Interviewer: The target is a histidine phosphatase family protein from Negativicutes, or possibly one domain of it: SGPLSRAFDTCRFITEYHHVNIRIDERITEISHGRWEGVHADEIKKSYPKEFELWHNRPEQVQMPGGESLEDVRKRVRAAFDDYAAIYQGKTLLVAAHDAVNKVILCDLMGLSMEHFWHFKQDNACINVIEEHEKSWRLVTLNATTHLGYLFSSIEQKGL

The starting design is a 63-residue minibinder: MIEDLDDYLKRKREESGDDDRELTDEEYSALHLVIELDDDELRRIIYNFPPDTNWRFIIIRIR

The predicted pose of the binder on its target:
Amino acid sequence: SGPLSRAFDTCRFITEYHHVNIRIDERITEISHGRWEGVHADEIKKSYPKEFELWHNRPEQVQMPGGESLEDVRKRVRAAFDDYAAIYQGKTLLVAAHDAVNKVILCDLMGLSMEHFWHFKQDNACINVIEEHEKSWRLVTLNATTHLGYLFSSIEQKGL
Amino acid sequence: MIEDLDDYLKRKREESGDDDRELTDEEYSALHLVIELDDDELRRIIYNFPPDTNWRFIIIRIR
Repeated sequence: SGPLSRAFDTCRFITEYHHVNIRIDERITEISHGRWEGVHADEIKKSYPKEFELWHNRPEQVQMPGGESLEDVRKRVRAAFDDYAAIYQGKTLLVAAHDAVNKVILCDLMGLSMEHFWHFKQDNACINVIEEHEKSWRLVTLNATTHLGYLFSSIEQKGL
Repeated sequence: MIEDLDDYLKRKREESGDDDRELTDEEYSALHLVIELDDDELRRIIYNFPPDTNWRFIIIRIR
């Protein structure tokens, strides 16, 4: 099985709890990399050397060709989380999303600018916990992997 | 904006014209789920979740 079949198994696992109300929110879709989608990092570095370097050094300044900036993602994801806080008062939500989206929203809710994007790690299947109370957000847990059997991953991100 | 999974699937089937269409593995991997859970359900999911998924989870406790 490939990585996609593992994501499929995860979705089926959740949906087999037929009493669970599952919602889709396209505002928390992963960042669009535009013309970089599906392209190996080595090829991006050759074709867009300045943008690629800037993406890793000053990510807040990058508009990927045909794609999104971190500010674009921040606006749409923050609007979603503000809605969740208003709609689901007194409740607990599980948000299943992806690498860049999570880095952006966790950074933003903590009052950090997008220049800190790469200061957050988001390993596959990691768990983050945040609390909201009266429009104040608290980070309780960041990038927890102990349920997977390790304290941290040594796998480095080679792509975007 | 926020859409029930069943409504999402219905819309995708209408767009494709295939009433029996299921999501592809790629479509499942791109899903962005918001799930309301009680504490017992949350504990079960956390400890039984497939470890090789490409999802990253944020648990939001709204007080």

Where does it sit?

Designer: Its first strand, residues 33–37, pairs with the target's backbone at Arg23 and along Thr92–Ala96. Its second, residues 56–62, runs between the target's Gly90–Ala97 and Cys126–Glu132. Its helices and loops lie against nearby target helices and the loop around Ile24. All structures and binding outcomes here are computed, and none is measured. Each trial mutates the best binder so far, which we call the template.

Interviewer: The first trial is E3Q/R63E. Near the binder's start, Glu3 makes a backbone hydrogen bond with target Ile24. At its tail, Arg63 forms a salt bridge with target Glu131. Which binds more tightly, variant or template?

Designer: Neither; the predictions look equivalent, so the template stays. Gln3 keeps the backbone bond. Glu63 loses the salt bridge but still bonds to the backbone of target Glu132 and rests against His133, suggesting that this terminal charge is dispensable.

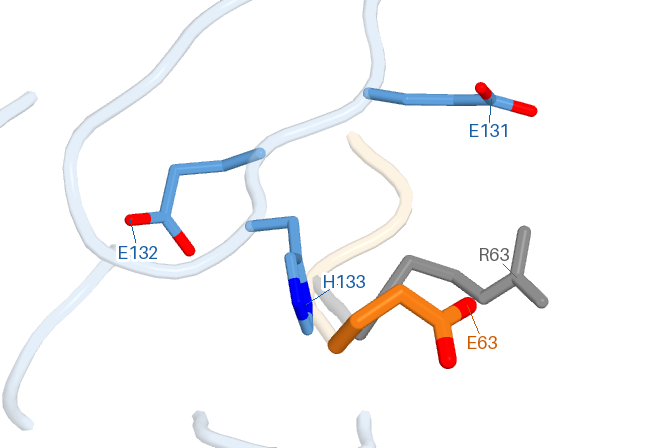
R63E beside target Glu131, Glu132 and His133, with the old side chain gray, the new one orange and target residues blue. In every panel, a dashed line is a polar contact in that particular model; the text goes by what most predictions agree on, which may be fewer bonds.

Interviewer: Next is F57Y, in the second strand. Phe57 lies against target Leu94, Ala96 and Ala125. Which way does affinity move?

Designer: Predicted affinity stays put, and we keep phenylalanine. Tyrosine preserves those contacts and also reaches target Ile127. The ring probably does the work, with the hydroxyl merely tolerated.

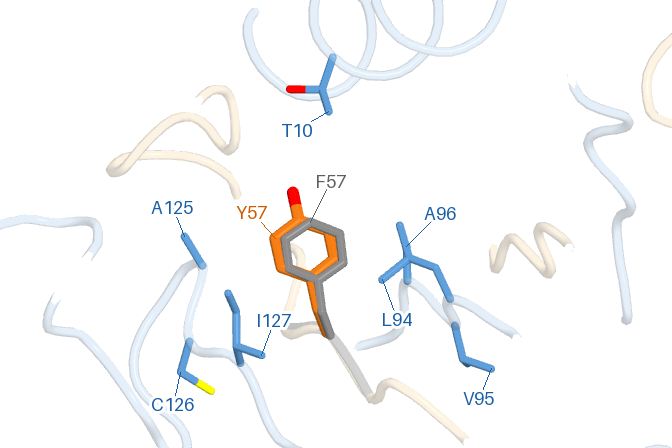
F57Y with target Leu94, Ala96, Ala125 and Ile127.

Interviewer: In E36K/R56K, first-strand Glu36 starts with a salt bridge to target Lys91. Second-strand Arg56 contacts target His98, Asp99, Gln122, Asp123, Asn124 and Cys126. Better or worse?

Designer: About the same in the model, so neither is kept. Lys36 loses the bridge and only grazes target Thr92. Lys56 retains most of arginine's contacts, as might suit another long, positive side chain near aspartates.

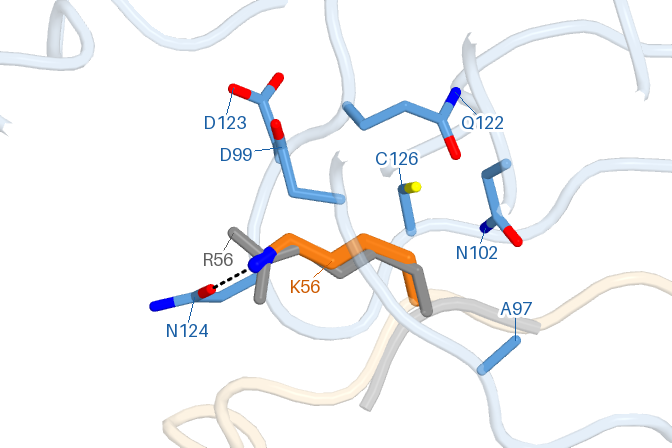
R56K among target Asp99, Gln122, Asp123 and Asn124.

Interviewer: Take I60L. In the second strand, Ile60 nestles among target Phe81, Leu93, Val95, Ile130 and Trp137. How does the variant compare?

Designer: They are predicted to bind alike, and isoleucine stays. Leucine trades target Val95 for Tyr84. This hydrophobic pocket seems to accept either shape.

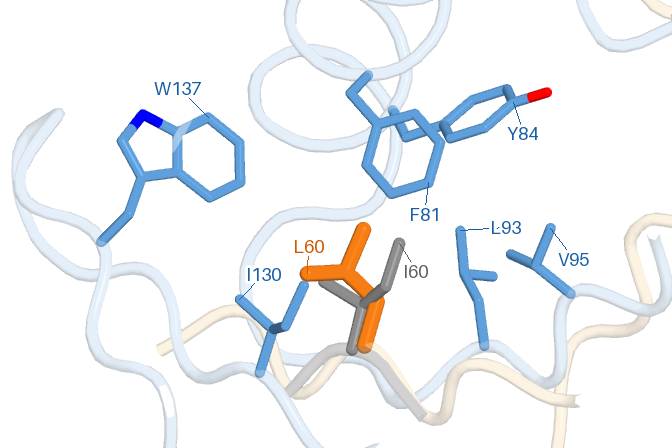
I60L among target Phe81, Tyr84, Leu93, Ile130 and Trp137.

Interviewer: With P51L/I62V, loop residue Pro51 scarcely meets the target, while Ile62, ending the second strand, contacts target Ala85, Tyr88, Gln89 and Leu93. Does affinity rise or fall?

Designer: Computed affinity holds level, leaving the template unchanged. Leu51 remains peripheral. Val62 loses target Leu93 but keeps the rest, including the backbone bonds, which may be enough.

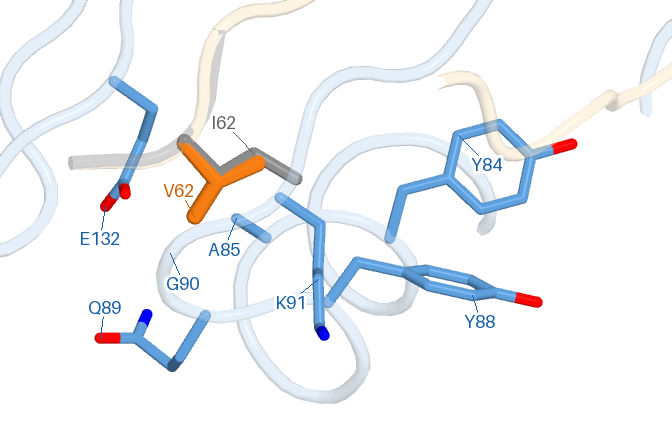
I62V beside target Ala85, Tyr88 and Gln89.

Interviewer: D4S changes Asp4, which forms a salt bridge with target Arg23 just before the binder's first helix. Would it bind better or worse?

Designer: Neither, by prediction, so Asp4 remains. Serine only brushes target Ile22 and Arg23. The bridge apparently contributes little, as is common where water competes for charged groups.

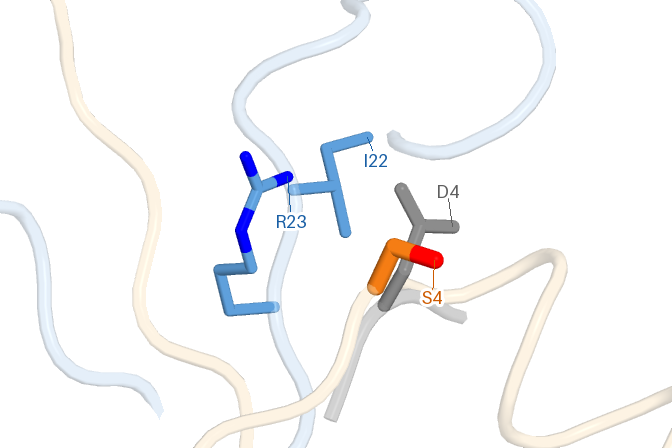
D4S near target Ile22 and Arg23.

Interviewer: Now M1E/E3W. The binder's Met1 leans on target Arg27, and Glu3 has its backbone bond to Ile24. Which version binds more tightly?

Designer: The model doesn't separate them, and the template stands. Glu1 makes only glancing contact, while Trp3 keeps the backbone bond without adding any packing. A large hydrophobic group probably needs a surface to cover before it helps.

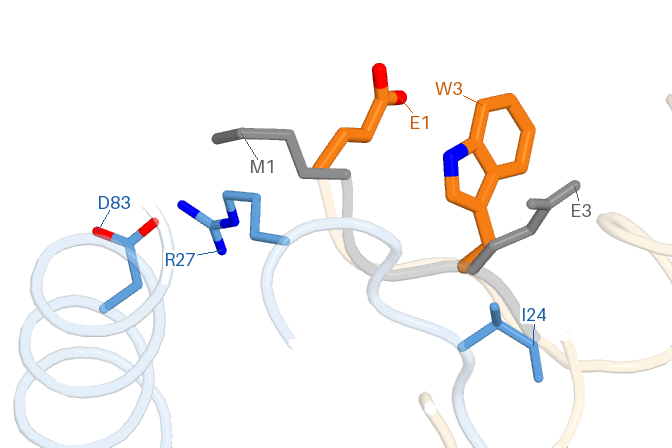
M1E/E3W with target Ile24, Arg27 and Asp83.

Interviewer: E3Q/R61K pairs glutamine at position 3 with a change to second-strand Arg61, a salt-bridge partner of target Glu131. Where does affinity go?

Designer: Nowhere, in the prediction, so both are dropped. Gln3 again keeps its backbone bond. Lys61 loses the bridge but maintains strand pairing with target Ile130 and Glu132, which likely matters more.

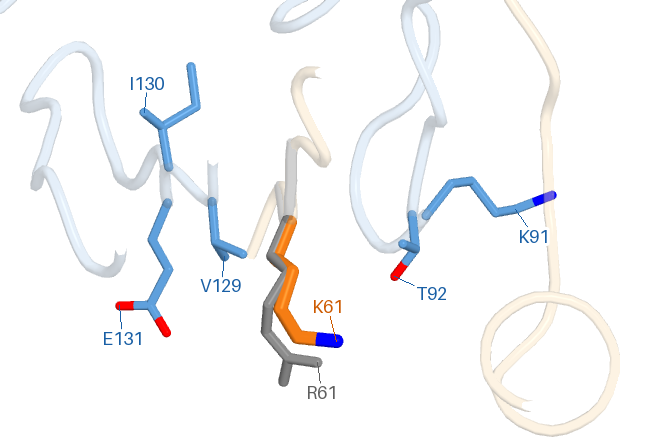
R61K beside target Val129, Ile130 and Glu131.

Interviewer: P51A/R56I changes the binder's peripheral proline and the arginine that reaches target Asp99 and Gln122–Asn124. Better or worse than the template?

Designer: Modelled binding is about the same, and neither is adopted. Ala51 makes little contact. Ile56 loses arginine's side-chain hydrogen bonds but still presses against target Asp99, Gln122 and Asp123. Filling that space may count for more than charge.

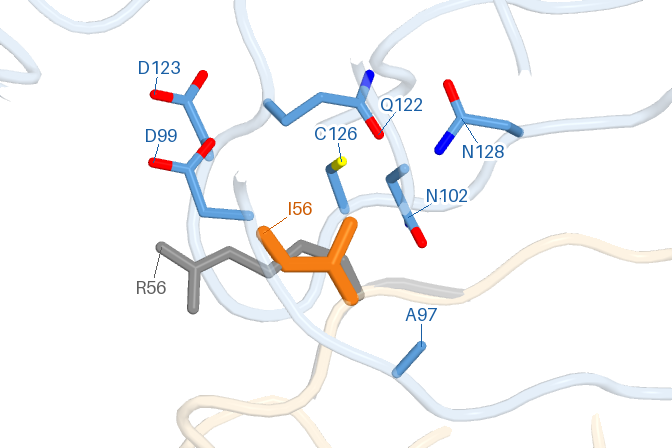
R56I among target Asp99, Asn102, Gln122 and Asp123.

Interviewer: What about D52A? Asp52, in the loop before the second strand, forms a salt bridge with target Arg6. Which binds more tightly?

Designer: They look equivalent in the model, so aspartate stays. Alanine hardly reaches target Arg6 or Ala7, suggesting that this charge pair is optional too.

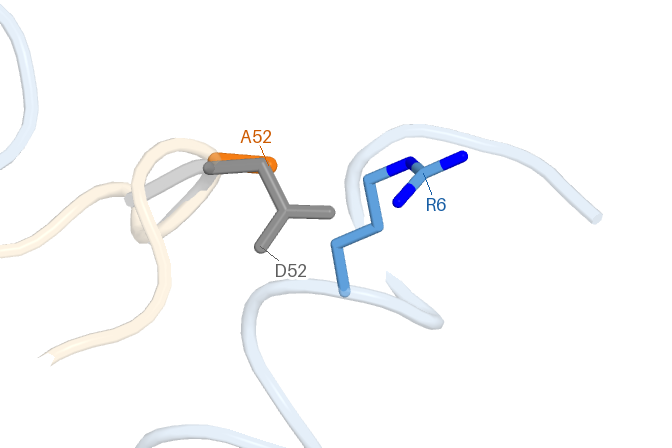
D52A near target Arg6.

Interviewer: In Y28H/L42F, Tyr28 on the binder's second helix lies against target Phe8 and Cys11, while Leu42 on its third just grazes target Thr92. Which way does affinity move?

Designer: It is predicted to hold steady, and the template is retained. His28 keeps only target Phe8, and Phe42 finds no stable partner. A smaller ring may suffice at 28, although the pair could hide offsetting effects.

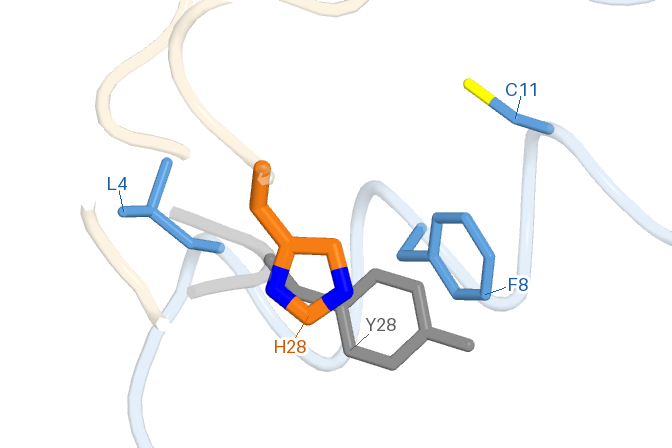
Y28H with target Leu4, Phe8 and Cys11.

Interviewer: R44L changes Arg44 on the third helix, which has only slight contact with target Tyr17. Would it bind better or worse?

Designer: Expected binding is about the same, so arginine remains. Leucine settles against target Ile14, a reasonable hydrophobic match, but contacts elsewhere both appear and disappear, perhaps cancelling out.

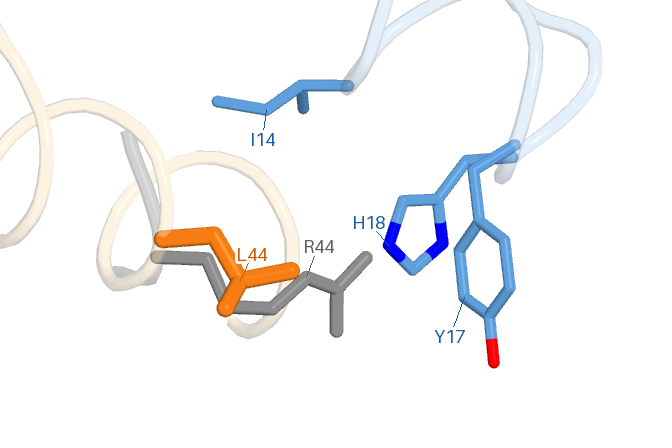
R44L beside target Ile14, Tyr17 and His18.

Interviewer: Then I59V. In the second strand, Ile59 touches target Ile127 and Val129, with backbone bonds to Asn128 and Ile130. Variant or template?

Designer: The variant is predicted to bind more tightly and becomes the template. Valine keeps the backbone bonds and target Val129 but loses Ile127. Binder Ile45 also picks up target Ile14. The contacts don't clearly explain the gain; perhaps a smaller side chain that still favors a strand lets the binder settle more comfortably.

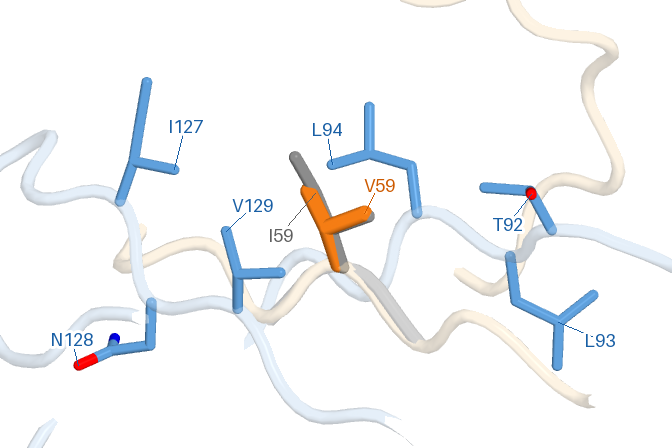
I59V with target Leu94, Ile127, Asn128 and Val129.

Interviewer: On that template comes E3L/V34I. Glu3 bonds to the backbone of target Ile24, and first-strand Val34 pairs with target Arg23 while touching Tyr84 and Leu93. Does affinity go up or down?

Designer: Down, in the prediction, so both are discarded. Leu3 keeps its bond and Ile34 adds contact with target Asp25, but binder Leu5 loses its hold on target Ile22 and Ile24. Extra bulk at 34 may disturb that region. Position 3 has tolerated other residues, though neither mutation is tested alone.

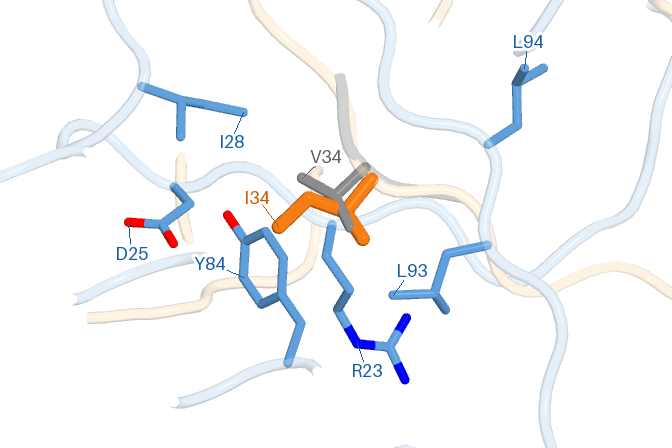
V34I among target Arg23, Asp25, Tyr84 and Leu93.

Interviewer: R56N returns to the binder arginine that lies along target His98, Asp99 and Gln122–Asn124. Better or worse?

Designer: Worse than the template, the model says, so Arg56 stays. Asparagine keeps the backbone bonds and gains a hydrogen bond to target Ala125, but its only remaining packing is against Cys126. Lysine and isoleucine, in their paired trials, both still covered target Asp99, Gln122 and Asp123. Losing that coverage is the likely cost.

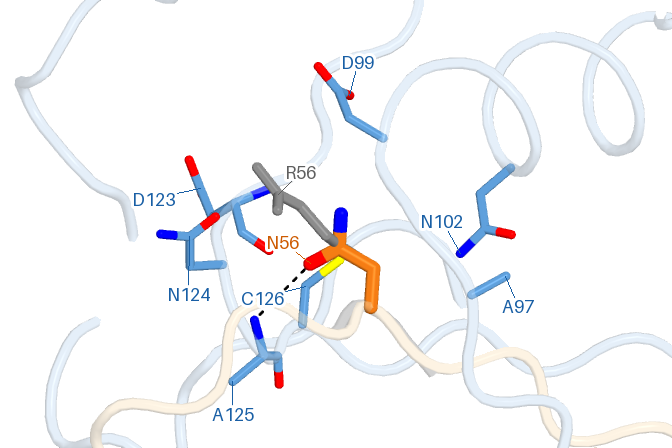
R56N with target Asp99, Asp123, Ala125 and Cys126.

Interviewer: Consider H32P/I58V. Just before the first strand, His32 touches target Ile28, Thr29, Ala97 and His98, and hydrogen-bonds to Glu30 and His98. Second-strand Ile58 contacts target Phe81, Asn102, Leu106 and Ile130. Which binds more tightly?

Designer: The variant does, by prediction, and both mutations enter the template. Pro32 gives up the hydrogen bonds and sits against target Ile24, Ile28 and Thr29. Val58 keeps its strand pairing but packs only against target Ile130. Proline might stiffen the loop in a suitable shape, or valine might ease crowding; this trial can't divide the credit.

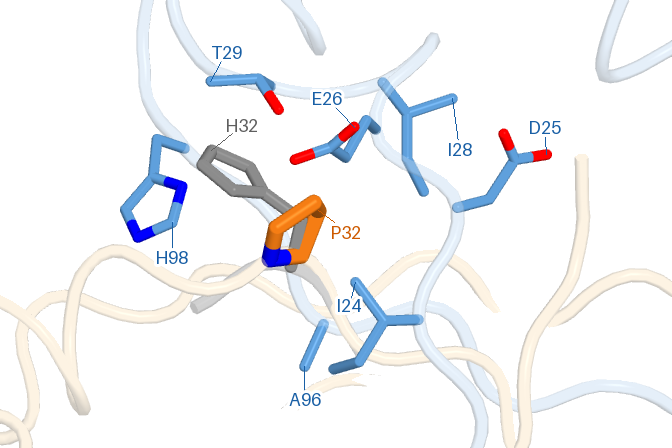
H32P with target Ile24, Ile28, Thr29 and His98.

Interviewer: V58I/I60L restores isoleucine where Val58 touches target Ile130, and changes Ile60 in the pocket by target Phe81 and Trp137. Which way does affinity move?

Designer: Computed affinity stays put, so Val58 and Ile60 remain. Ile58 regains target Phe81 and Asn102, and Leu60 again swaps Val95 for Tyr84. Since I60L alone made no clear difference earlier, this hints that Pro32 drives the preceding gain, without proving it.

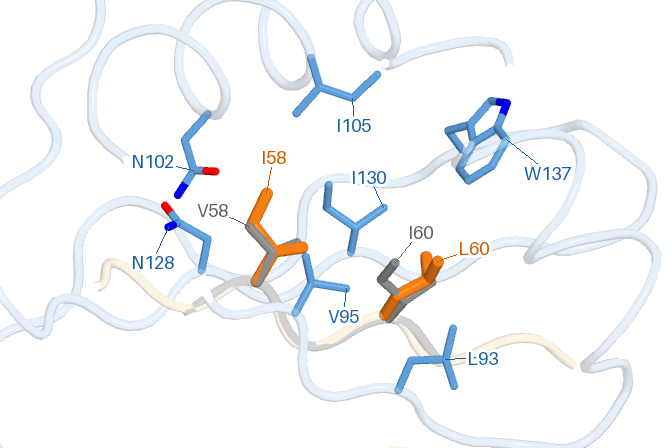
V58I/I60L among target Leu93, Val95, Asn102, Ile130 and Trp137.

Interviewer: In L5G/F57G, first-helix Leu5 covers target Ile22 and Ile24, and Phe57 covers target Leu94, Ala96, Ala125 and Ile127. Would that bind better or worse?

Designer: Predicted binding is worse, and the template stands. Both glycines keep their backbone bonds but lose all that packing, and binder Ile35 and Leu42 also lose target Leu94. Less hydrophobic burial and a more flexible backbone are plausible causes, with each mutation's share unknown.

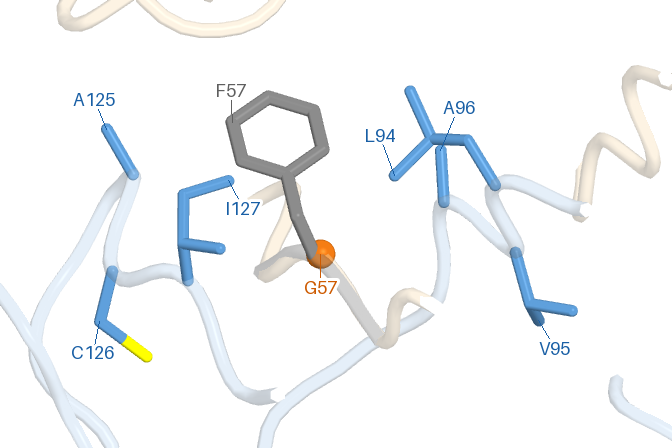
F57G with target Leu94, Ala96, Ala125 and Ile127.

Interviewer: And D52P? In this template, the loop's Asp52 only skims target Asn124. Which binds more tightly?

Designer: The template is predicted to, so proline is rejected. Pro52 scarcely meets target Arg6, while elsewhere binder Tyr8, Ile45 and Asn48 lose contacts and others gain some. Alanine was tolerated here on the starting design, so proline's backbone restriction is a likelier cause than the missing charge.

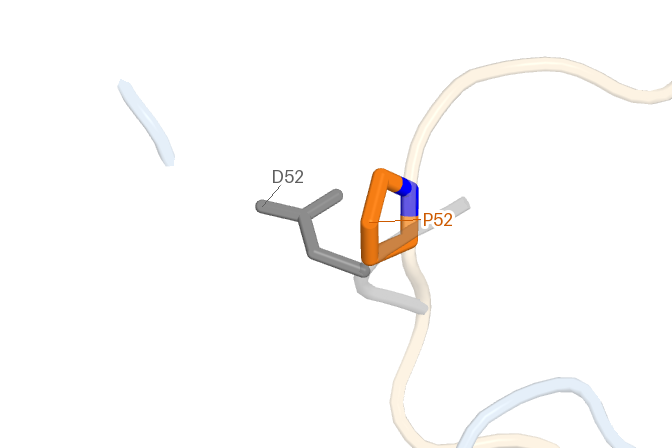
D52P, with no target residue close enough to be drawn.

Interviewer: Which design comes out best overall?

Designer: The one carrying H32P/I58V/I59V, which is predicted to bind far better than the start: MIEDLDDYLKRKREESGDDDRELTDEEYSALPLVIELDDDELRRIIYNFPPDTNWRFVVIRIR

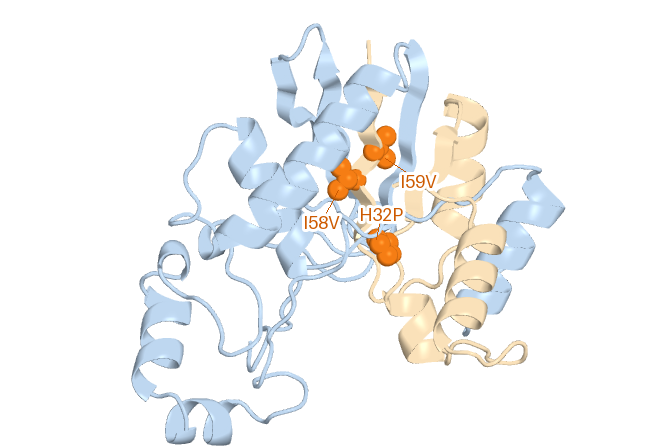
The whole final complex, with the target pale blue, the binder pale orange and side chains that differ from the start shown as orange spheres.

Interviewer: What does this target want from a binder?

Designer: The predictions favor two strands paired with the target's backbone and supported by hydrophobic side chains. Binder Leu33, Ile35 and Leu37 cover target Ile22, Leu94 and Ala96. An aromatic ring at binder position 57 also lies on Leu94 and Ala96, and isoleucine or leucine at 60 fills the pocket by target Phe81 and Trp137. Binder Leu5 covers target Ile22 and Ile24.

They also favor valine at binder position 59, proline at 32 with either valine or isoleucine at 58, and a side chain at 56 that can cover target Asp99, Gln122 and Asp123, such as arginine. The salt bridges tested at binder positions 4, 36, 52, 61 and 63 appear individually dispensable, and extra contacts alone don't ensure a predicted gain.

The changes they disfavor are asparagine at 56, proline at 52, glycines at 5 and 57 together, and leucine at 3 combined with isoleucine at 34.